# Substitutions in an antibody Fv against an endolysin

Target endolysin: MKINQNGLDLLKRFEGVRLKPYLCPAGIATISIGCTYYPDGTKVRMTDPEISPARATEIFLNVLKHYESSVDSFTRDDITQNQFDALVSLSYNIGTGALKKSTLLKKVNADPNDKFIESQFLIWNKVNGVPVKGLTLRRQAESKLYFS

Starting Fv: VH: QVQLQQSDAELVKPGASVKISCKASGYTSTSFEAHWVKQKPEQGLEWIGYIIAAIDDTKYNEKFKGKATLTADKSSSTAYMQLNSLTSEDSAVYFCKMKRLQYWGQGTTLTVSS VL: DIVMTQSQKFMSTSLGNRVSVTCKASQNIGSFLAWFQQKPGQSPKTLIYSATKRASGVPDRFTGSGSGTDFTLTINNVQSEDLAEYFCQQTNSAPRTFGGGTKLEIK

Folding the sequences together gives this model.
């Protein structure tokens, strides 16, 4: 499966777009929407020039392929597009490894209509054990998309 | 085009075990989901369970817990179902189906006879 | 377990007619329903998934409809090769139970 416009809009809303290189919290040169590499495999450098919005989109869609592929391989064969998009948005933020081991994923595969799936999105709202409002809002939006 | 090839028919005695294989040819990803289905002659279909190879996740119909064990070999794109403590009630045709494939395996006939 | 009921065990029709095979779930399964065709002596083949989506290579004369608890497989312009048994399956939750099947005969 591939992410649709609903998922892309959600990711753009919460990730933001940077057209100039910046340092992520881990000190890695980053551009576009959390990307540390260009589509050709070369690393982002802090000396790299500003990119166009169209180029930023191209880089983002390239990075996104990994998350699409991972979520697709982790999930049952018949989840809805909105369910898929919500899970891709979450995994982009928490990492595919965290999704793979999550109770959320186990519940989705067991019963994609399980009402406790909402709370399993919402628990992914902490930085260093402390709830962050921005993450809570993102999880709520992702959960709303999942159940749409 | 991916094809599903199941192992050959088995004739076994009560109390034995059997391991049925389902190999996807033309599919080289370690990411696959296999479902197993039982059909007795002139009867309906029963879902046994699935395995999602990428995350080592299995789910079983409670009726088949302890009877069936689902495994996968990611490197060969092969799913396995082991059936234990066989009785005449286990005599059936067993089908595999994989994620994103509309084709089912050809079926494996199991006959449990004393 | 979610019980899937196909109330008609046998149906008979003529070439070119329209026939509808029904399936009822004992509880709401949303759109998580599949339809299968099994011809005599053959493995099942997937016709419909997610209640309404045709599998690749399935003719347009096969359509799925419904959601929640009531589902229908419609075969328009019935052909001789449609002689088969048709099963529904809920795919919402384990165990992924099948309906009892509907055998279609063509006069």
């Amino acid at each position: 499966m591939k992410i649709n416009q609903n998922g892309l809009d959600l990711l753009k809303r919460f990730e933001g777009v940077r057209l100039k290189p910046y340092l992520c919290p881990a000190g890695i040169a980053t551009i576009s929407i959390g990307c540390t590499y260009y589509p050709d495999g070369t690393k982002v450098r802090m000396t790299d020039p500003e990119i166009s919005p169209a180029r930023a989109t191209e880089i983002f869609l390239n990075v996104l392929k990994h998350y699409e592929s991972s979520v697709d391989s982790f999930t049952r064969d018949d989840i809805t597009q909105n369910q898929f998009d919500a899970l891709v948005s979450l995994s982009y933020n928490i990492g595919t490894g965290a999704l793979k081991k999550s109770t959320l994923l186990k519940k989705v595969n067991a019963d994609p209509n399980d009402k406790f799936i909402e709370s399993q999105f919402l628990i992914w709202n902490k930085v260093n054990g402390v709830p962050v409002k921005g993450l809570t809002l993102r999880r709520q939006a992702e959960s709303k998309l999942y159940f749409s | 085009q991916v094809q599903l090839q199941q192992s050959d028919a088995e004739l076994v005695k009560p109390g034995a075990s059997v391991k049925i294989s389902c190999k996807a040819s033309g599919y080289t990803s370690t990411s696959f989901e296999a479902h197993w289905v039982k059909q007795k002659p002139e009867q309906g279909l029963e879902w046994i369970g699935y395995i999602i190879a990428a995350i080592d996740d299995t789910k079983y119909n409670e009726k088949f817990k302890g009877k069936a064990t689902l495994t996968a070999d990611k490197s060969s794109s092969t799913a396995y179902m082991q059936l234990n403590s066989l009785t005449s009630e286990d005599s059936a045709v067993y089908f595999c189906k994989m994620k994103r494939l509309q084709y089912w395996g050809q079926g494996t006939t199991l006959t449990v006879s004393s | 377990d979610i019980v899937m009921t196909q109330s008609q065990k046998f149906m008979s029709t003529s070439l070119g007619n329209r026939v509808s095979v029904t399936c009822k779930a004992s509880q709401n399964i949303g759109s998580f329903l599949a339809w299968f065709q099994q011809k005599p002596g053959q493995s099942p083949k997937t016709l419909i998934y997610s209640a309404t989506k045709r599998a690749s290579g399935v003719p347009d004369r096969f359509t799925g409809s419904g959601s929640g608890t009531d589902f229908t497989l419609t075969i328009n312009n019935v052909q001789s090769e449609d002689l088969a048994e048709y099963f529904c399956q809920q795919t919402n939750s384990a165990p992924r139970t099948f309906g009892g099947g509907t055998k279609l005969e063509i006069k």

Binder residues are marked HC (heavy chain) or LC (light chain), and unmarked residues belong to the target. Numbering is sequential along each chain and follows no antibody scheme. All structures and binding effects were computed; nothing was measured.

The site spanned helix and loop residues within Asp72–Asp78 and Lys100–Asn113. Initially, CDR-H2 covered hydrophobic Phe74 and Leu105, basic CDR-H3 faced Asp72 and Asp77, and the LC met Arg76, Asp78 and the loop around Pro112. Each mutant was made from, and compared with, the template: the best design up to that point.

## HC Ile55 to Leu, LC Ser50 to Thr

HC Ile55 to Leu with LC Ser50 to Thr came out behind in the prediction. The leucine still lay against Phe74, Lys100 and Leu105, and the threonine, like the serine, only grazed Asp78. LC Asn92 lost its hydrogen bond to Asp111, but the substituted positions offered no clear explanation.

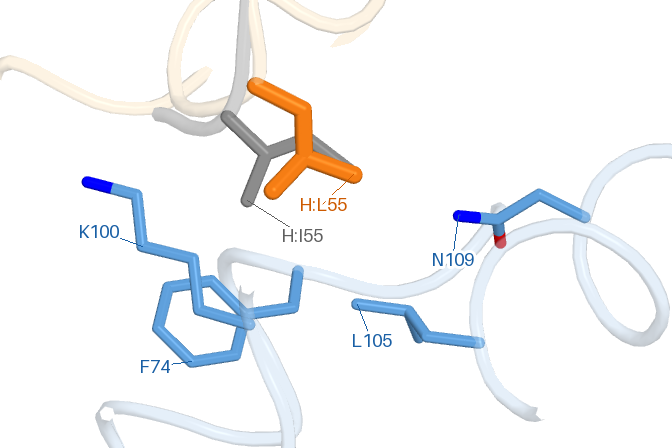
HC Ile55 to Leu near Phe74, Lys100 and Leu105, with the old side chain gray, the new one orange and target residues blue. Here and below, any dashes link polar atoms that lie close in one sampled model; a bond that most other predictions lack is treated as absent in the text.

## HC Ile52 to His

With HC Ile52 to His, predicted binding was stronger, and this mutant became the template. Isoleucine had rested on Asn109, whereas histidine only brushed it and Phe74. The benefit may have been indirect: HC Asp57 reached Lys106, HC Lys99 and HC Arg100 gained hydrogen bonds to the target backbone, and HC Glu33 lost its contact with the like-charged Asp77.

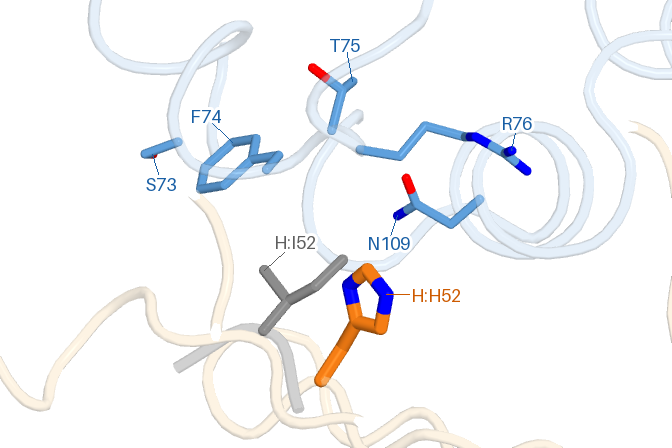
HC Ile52 to His near Ser73, Phe74 and Asn109.

## LC Phe32 to Gly

LC Phe32 to Gly made the Fv far less likely to bind, by the model. The ring had lain against Asp78 and Pro112, and without it no reliable complex emerged. Glycine, having no side chain, presumably left that surface uncovered.

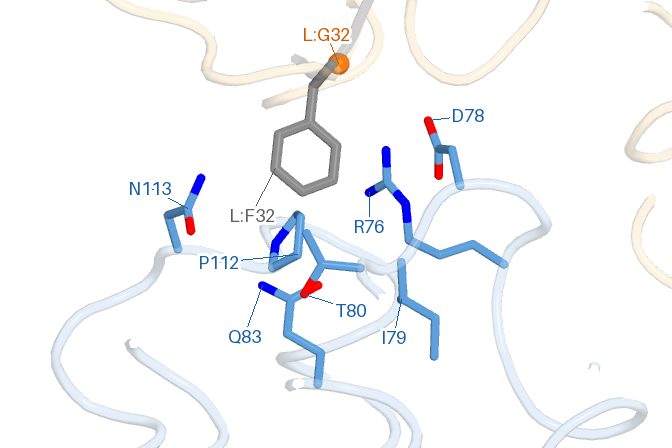
LC Phe32 to Gly near Asp78 and Pro112, with the mutant overlaid on the template's pose.

## HC Asp57 to Trp, HC Lys99 to Leu

Together, HC Asp57 to Trp and HC Lys99 to Leu were predicted to destabilize the complex. Tryptophan kept the Lys106 contact. Leucine still touched Asp77 but could not replace lysine's hydrogen bonds to the backbone of Asp72, Ser73 and Thr75. That loss plausibly contributed, though it was not tested alone.

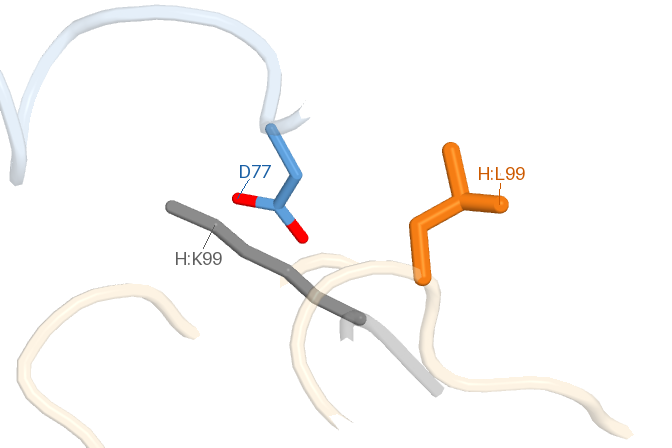
HC Lys99 to Leu beside Asp77, with the template overlaid on the mutant's pose.

## HC Tyr50 to Arg, HC Arg100 to Ile

Predicted binding was weaker after HC Tyr50 to Arg and HC Arg100 to Ile. Tyrosine's packing and hydrogen bond at Ala110 gave way to a glancing contact with Asn109. Isoleucine made no lasting contact where arginine had formed salt bridges with Asp72 and Asp77. Either loss could have mattered.

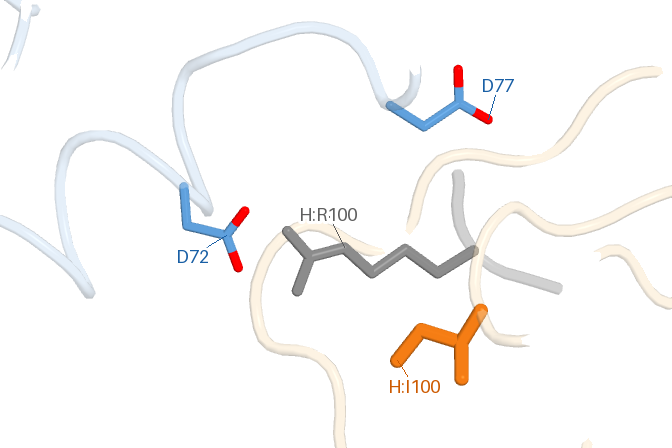
HC Arg100 to Ile near Asp72 and Asp77.

## HC Tyr50 to Asp, HC Ile55 to Asn

HC Tyr50 to Asp with HC Ile55 to Asn fell far behind in the prediction, and the Fv could not be placed with confidence. Tyrosine had covered Ala110, and isoleucine Phe74 and Leu105. Short polar side chains probably suited these nonpolar surfaces poorly.

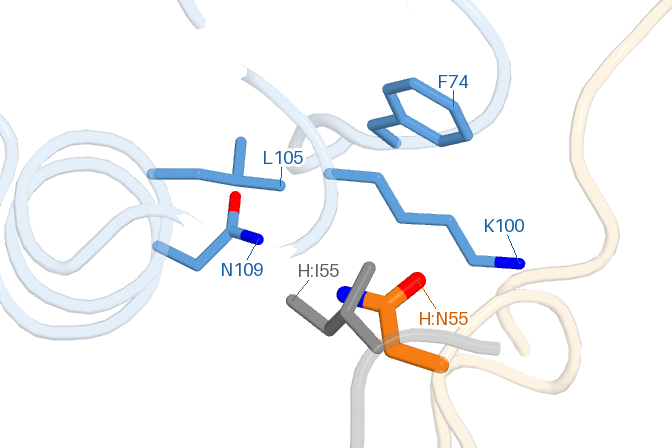
HC Ile55 to Asn near Phe74 and Leu105.

## HC Asp57 to Trp, LC Phe32 to Lys

The model rated HC Asp57 to Trp with LC Phe32 to Lys far less likely to bind and found no convincing arrangement. The old residues had touched Lys106 and the Asp78–Pro112 surface, respectively. An earlier mutant with this tryptophan had still docked, which cast suspicion on the lysine without isolating it.

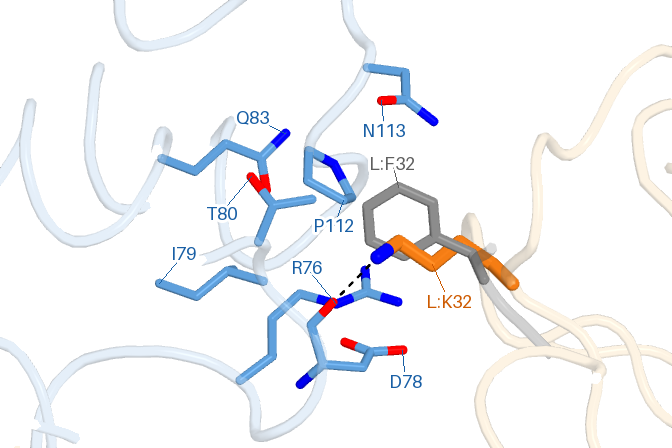
LC Phe32 to Lys near Arg76, Asp78 and Pro112.

## LC Phe32 to Tyr, LC Ser50 to Gly, LC Arg96 to Thr

LC Phe32 to Tyr, LC Ser50 to Gly and LC Arg96 to Thr left predicted binding about level, so the template stayed. Tyrosine kept a ring on Pro112 and hydrogen-bonded to Gln83, while glycine gave up a faint Asp78 contact. Threonine removed a positive charge near Arg76 but also a hydrogen bond to the Asn109 backbone. Gains and losses may have cancelled.

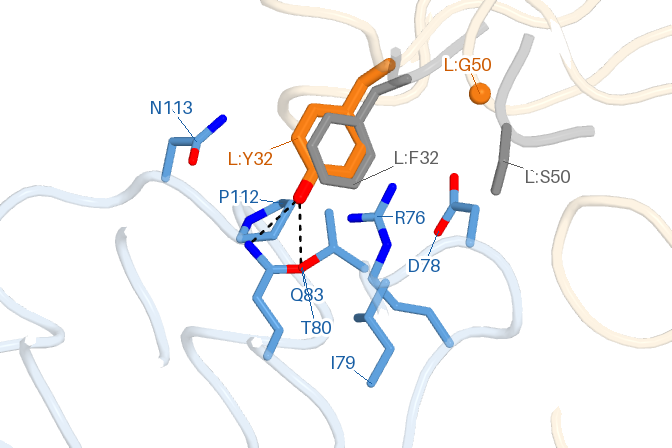
LC Phe32 to Tyr and LC Ser50 to Gly near Asp78, Gln83 and Pro112.

## HC Tyr50 to Phe, HC Arg100 to Lys

HC Tyr50 to Phe with HC Arg100 to Lys roughly tied with the template in the prediction and was not kept. Lacking the hydroxyl, phenylalanine lost the Ala110 hydrogen bond and settled against Asn109. Lysine preserved the Asp72 salt bridge and the main-chain bond to Asp77.

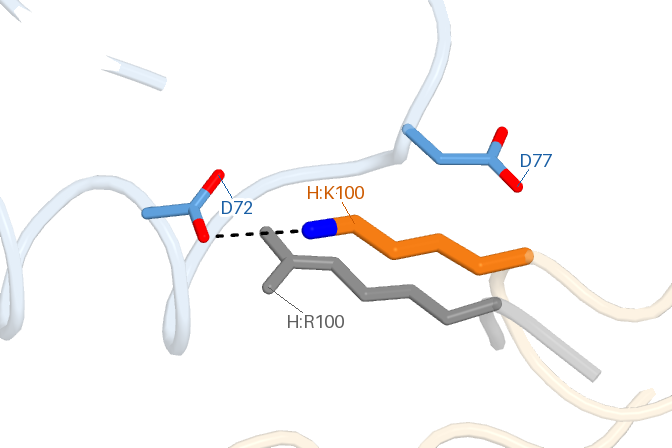
HC Arg100 to Lys near Asp72 and Asp77.

## HC Arg100 to His, LC Phe32 to Arg, LC Ala94 to Asn

Predicted binding was much weaker with HC Arg100 to His, LC Phe32 to Arg and LC Ala94 to Asn. Histidine hydrogen-bonded to Asp77 but made no salt bridges, and asparagine lost alanine's main-chain bond to Asp111. The new arginine reached Asp78, Gln83 and Pro112, yet sat close to Arg76, where repulsion may have added to the cost.

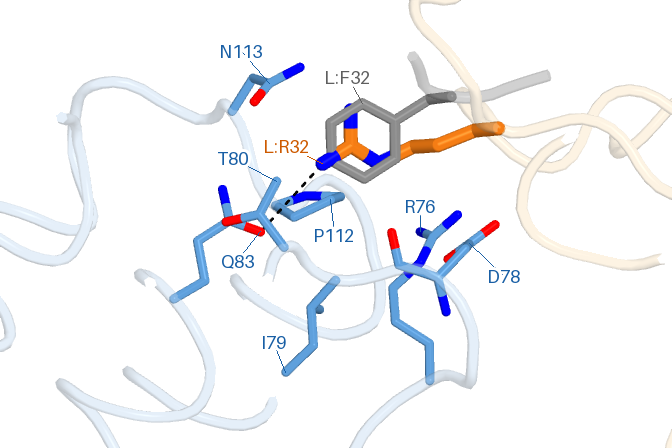
LC Phe32 to Arg near Arg76, Asp78, Gln83 and Pro112.

## LC Ile29 to Val, LC Gly30 to His

LC Ile29 to Val and LC Gly30 to His were predicted to stabilize the complex, and both entered the template. Neither original residue had consistently touched the target, nor did valine, but histidine leaned against Asn113. This added surface was a plausible cause, although valine might have helped shape the loop.

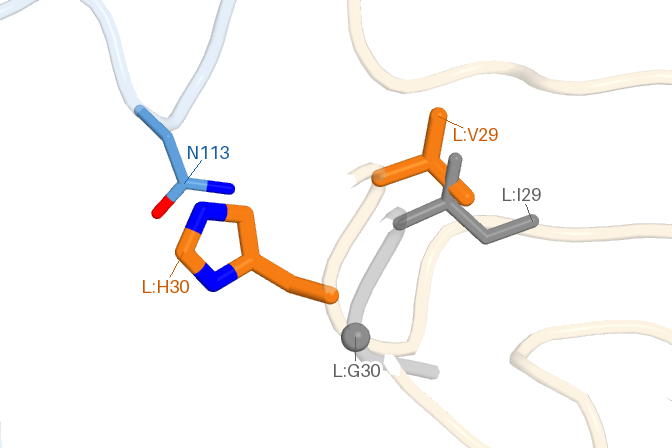
LC Gly30 to His and LC Ile29 to Val, shown with Asn113.

## LC Phe32 to Trp

LC Phe32 to Trp came out far behind in the prediction. The larger ring met Arg76 and Asn109 instead of Asp78 and Pro112, while HC Tyr50 lost contact with Asn109 and HC Asp57 with Lys106. The indole apparently did not fit the original niche and shifted the pose.

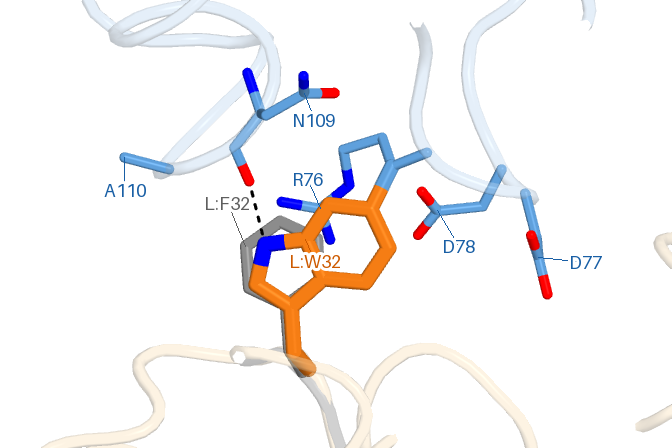
LC Phe32 to Trp near Arg76, Asp78 and Asn109, with the template overlaid on the mutant's pose.

## HC Ile55 to Val, HC Asp56 to Thr, HC Asp57 to Asn

The mutant combining HC Ile55 to Val, HC Asp56 to Thr and HC Asp57 to Asn was less likely to bind, by the model. Valine kept isoleucine's partners, but threonine lost a marginal Lys106 contact and asparagine only skimmed that lysine. Removing negative charge beside Lys106 may have contributed.

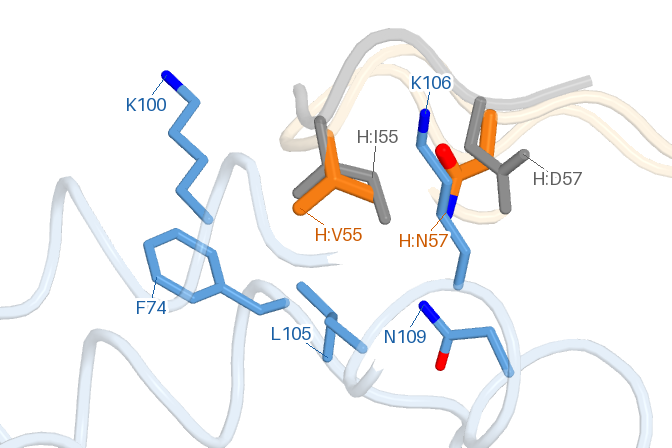
HC Ile55 to Val and HC Asp57 to Asn near Phe74, Leu105 and Lys106.

## HC Asp57 to Asn, HC Arg100 to Ser, LC Ser50 to Thr

HC Asp57 to Asn, HC Arg100 to Ser and LC Ser50 to Thr weakened predicted binding. Asparagine still touched Lys106, though without a complementary charge. The new serine hydrogen-bonded to Asp77 but lacked the Asp72 salt bridge, and threonine remained on the fringe of Asp78. The contacts did not single out a cause.

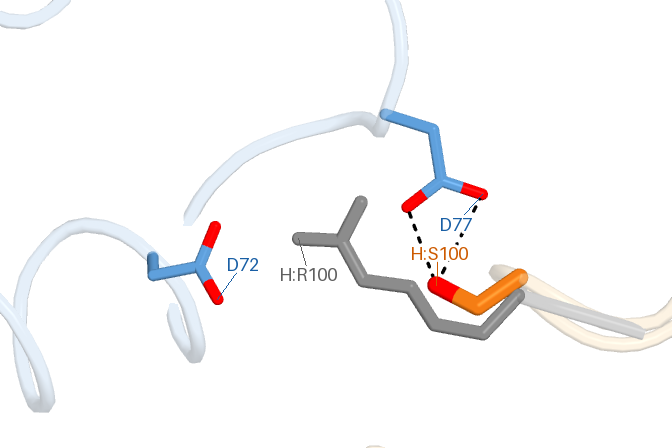
HC Arg100 to Ser near Asp72 and Asp77.

## HC Ile55 to Ala, HC Asp56 to Asn, LC Tyr49 to Asn

HC Ile55 to Ala, HC Asp56 to Asn and LC Tyr49 to Asn were predicted to destabilize the complex severely, leaving no trustworthy pose. The aspartate and tyrosine had been peripheral, whereas isoleucine had nestled among Phe74, Lys100 and Leu105. Losing its bulk was a likely but unproven cause.

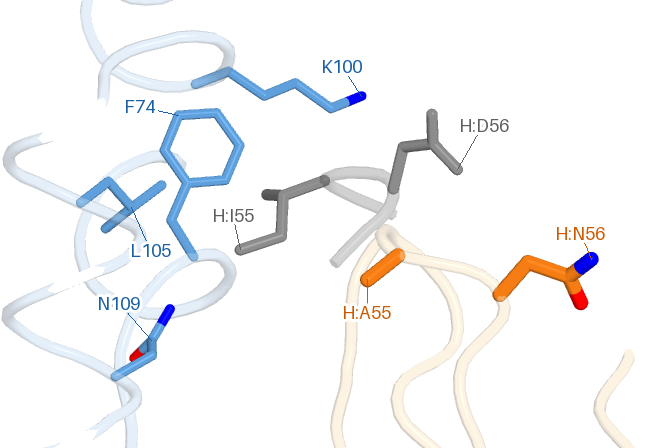
HC Ile55 to Ala and HC Asp56 to Asn near Phe74, Lys100 and Leu105.

## HC Ala54 to Val, HC Arg100 to Gly, LC Ala94 to Val

HC Ala54 to Val, HC Arg100 to Gly and LC Ala94 to Val came out ahead in the prediction, and all were kept. The valines traded main-chain hydrogen bonds, to Lys100 and Asp111 respectively, for packing against Phe74 and Ala110. Glycine gave up the Asp72 salt bridge but retained the main-chain bond to Asp77, and LC Arg96 gained a hydrogen bond to the Ala110 backbone. Added nonpolar contact may have outweighed the losses, but no substitution was tested separately.

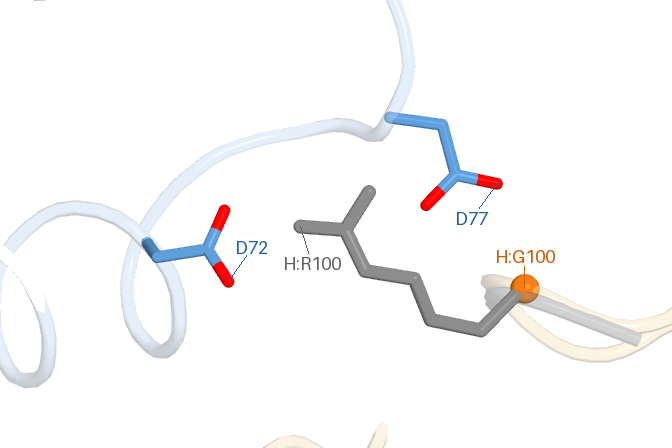
HC Arg100 to Gly near Asp72 and Asp77.

## The resulting design

Best design overall: VH: QVQLQQSDAELVKPGASVKISCKASGYTSTSFEAHWVKQKPEQGLEWIGYIHAVIDDTKYNEKFKGKATLTADKSSSTAYMQLNSLTSEDSAVYFCKMKGLQYWGQGTTLTVSS VL: DIVMTQSQKFMSTSLGNRVSVTCKASQNVHSFLAWFQQKPGQSPKTLIYSATKRASGVPDRFTGSGSGTDFTLTINNVQSEDLAEYFCQQTNSVPRTFGGGTKLEIK

This Fv carried HC Ile52 to His, HC Ala54 to Val, HC Arg100 to Gly, LC Ile29 to Val, LC Gly30 to His and LC Ala94 to Val. It came out far ahead of the start in the prediction, with a confidently modelled interface. HC His52 now lay against Phe74 and hydrogen-bonded to the backbone of Ser73 and Phe74.

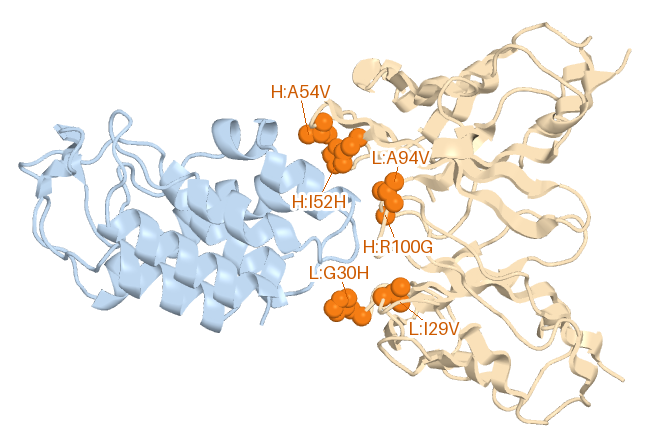
The whole final complex, with the target pale blue, the binder pale orange and substituted side chains as orange spheres.

## What the predictions favored

The predictions favored hydrophobic cover over Phe74 and Leu105, supplied by HC Ile55 and HC Val54, with HC His52 alongside. They also favored a single aromatic ring against Pro112: LC Phe32, or tyrosine in one combination. HC Tyr50 and LC Val94 covered Ala110, and LC His30 extended the interface onto Asn113.

The best design retained polar anchors from HC Lys99 to the Asp72 and Thr75 backbone and from LC Thr91 to Arg76 and Asp78, plus acidic HC Asp57 beside Lys106. At HC position 100, the main-chain bond to Asp77 persisted, but a positive charge was dispensable despite the acidic surroundings.

The clearest choices to avoid were glycine and tryptophan at LC position 32. Combined substitutions also argued against a basic residue there, a small or polar one at HC position 55, a charged one at HC position 50, and replacing HC Asp57 or HC Lys99.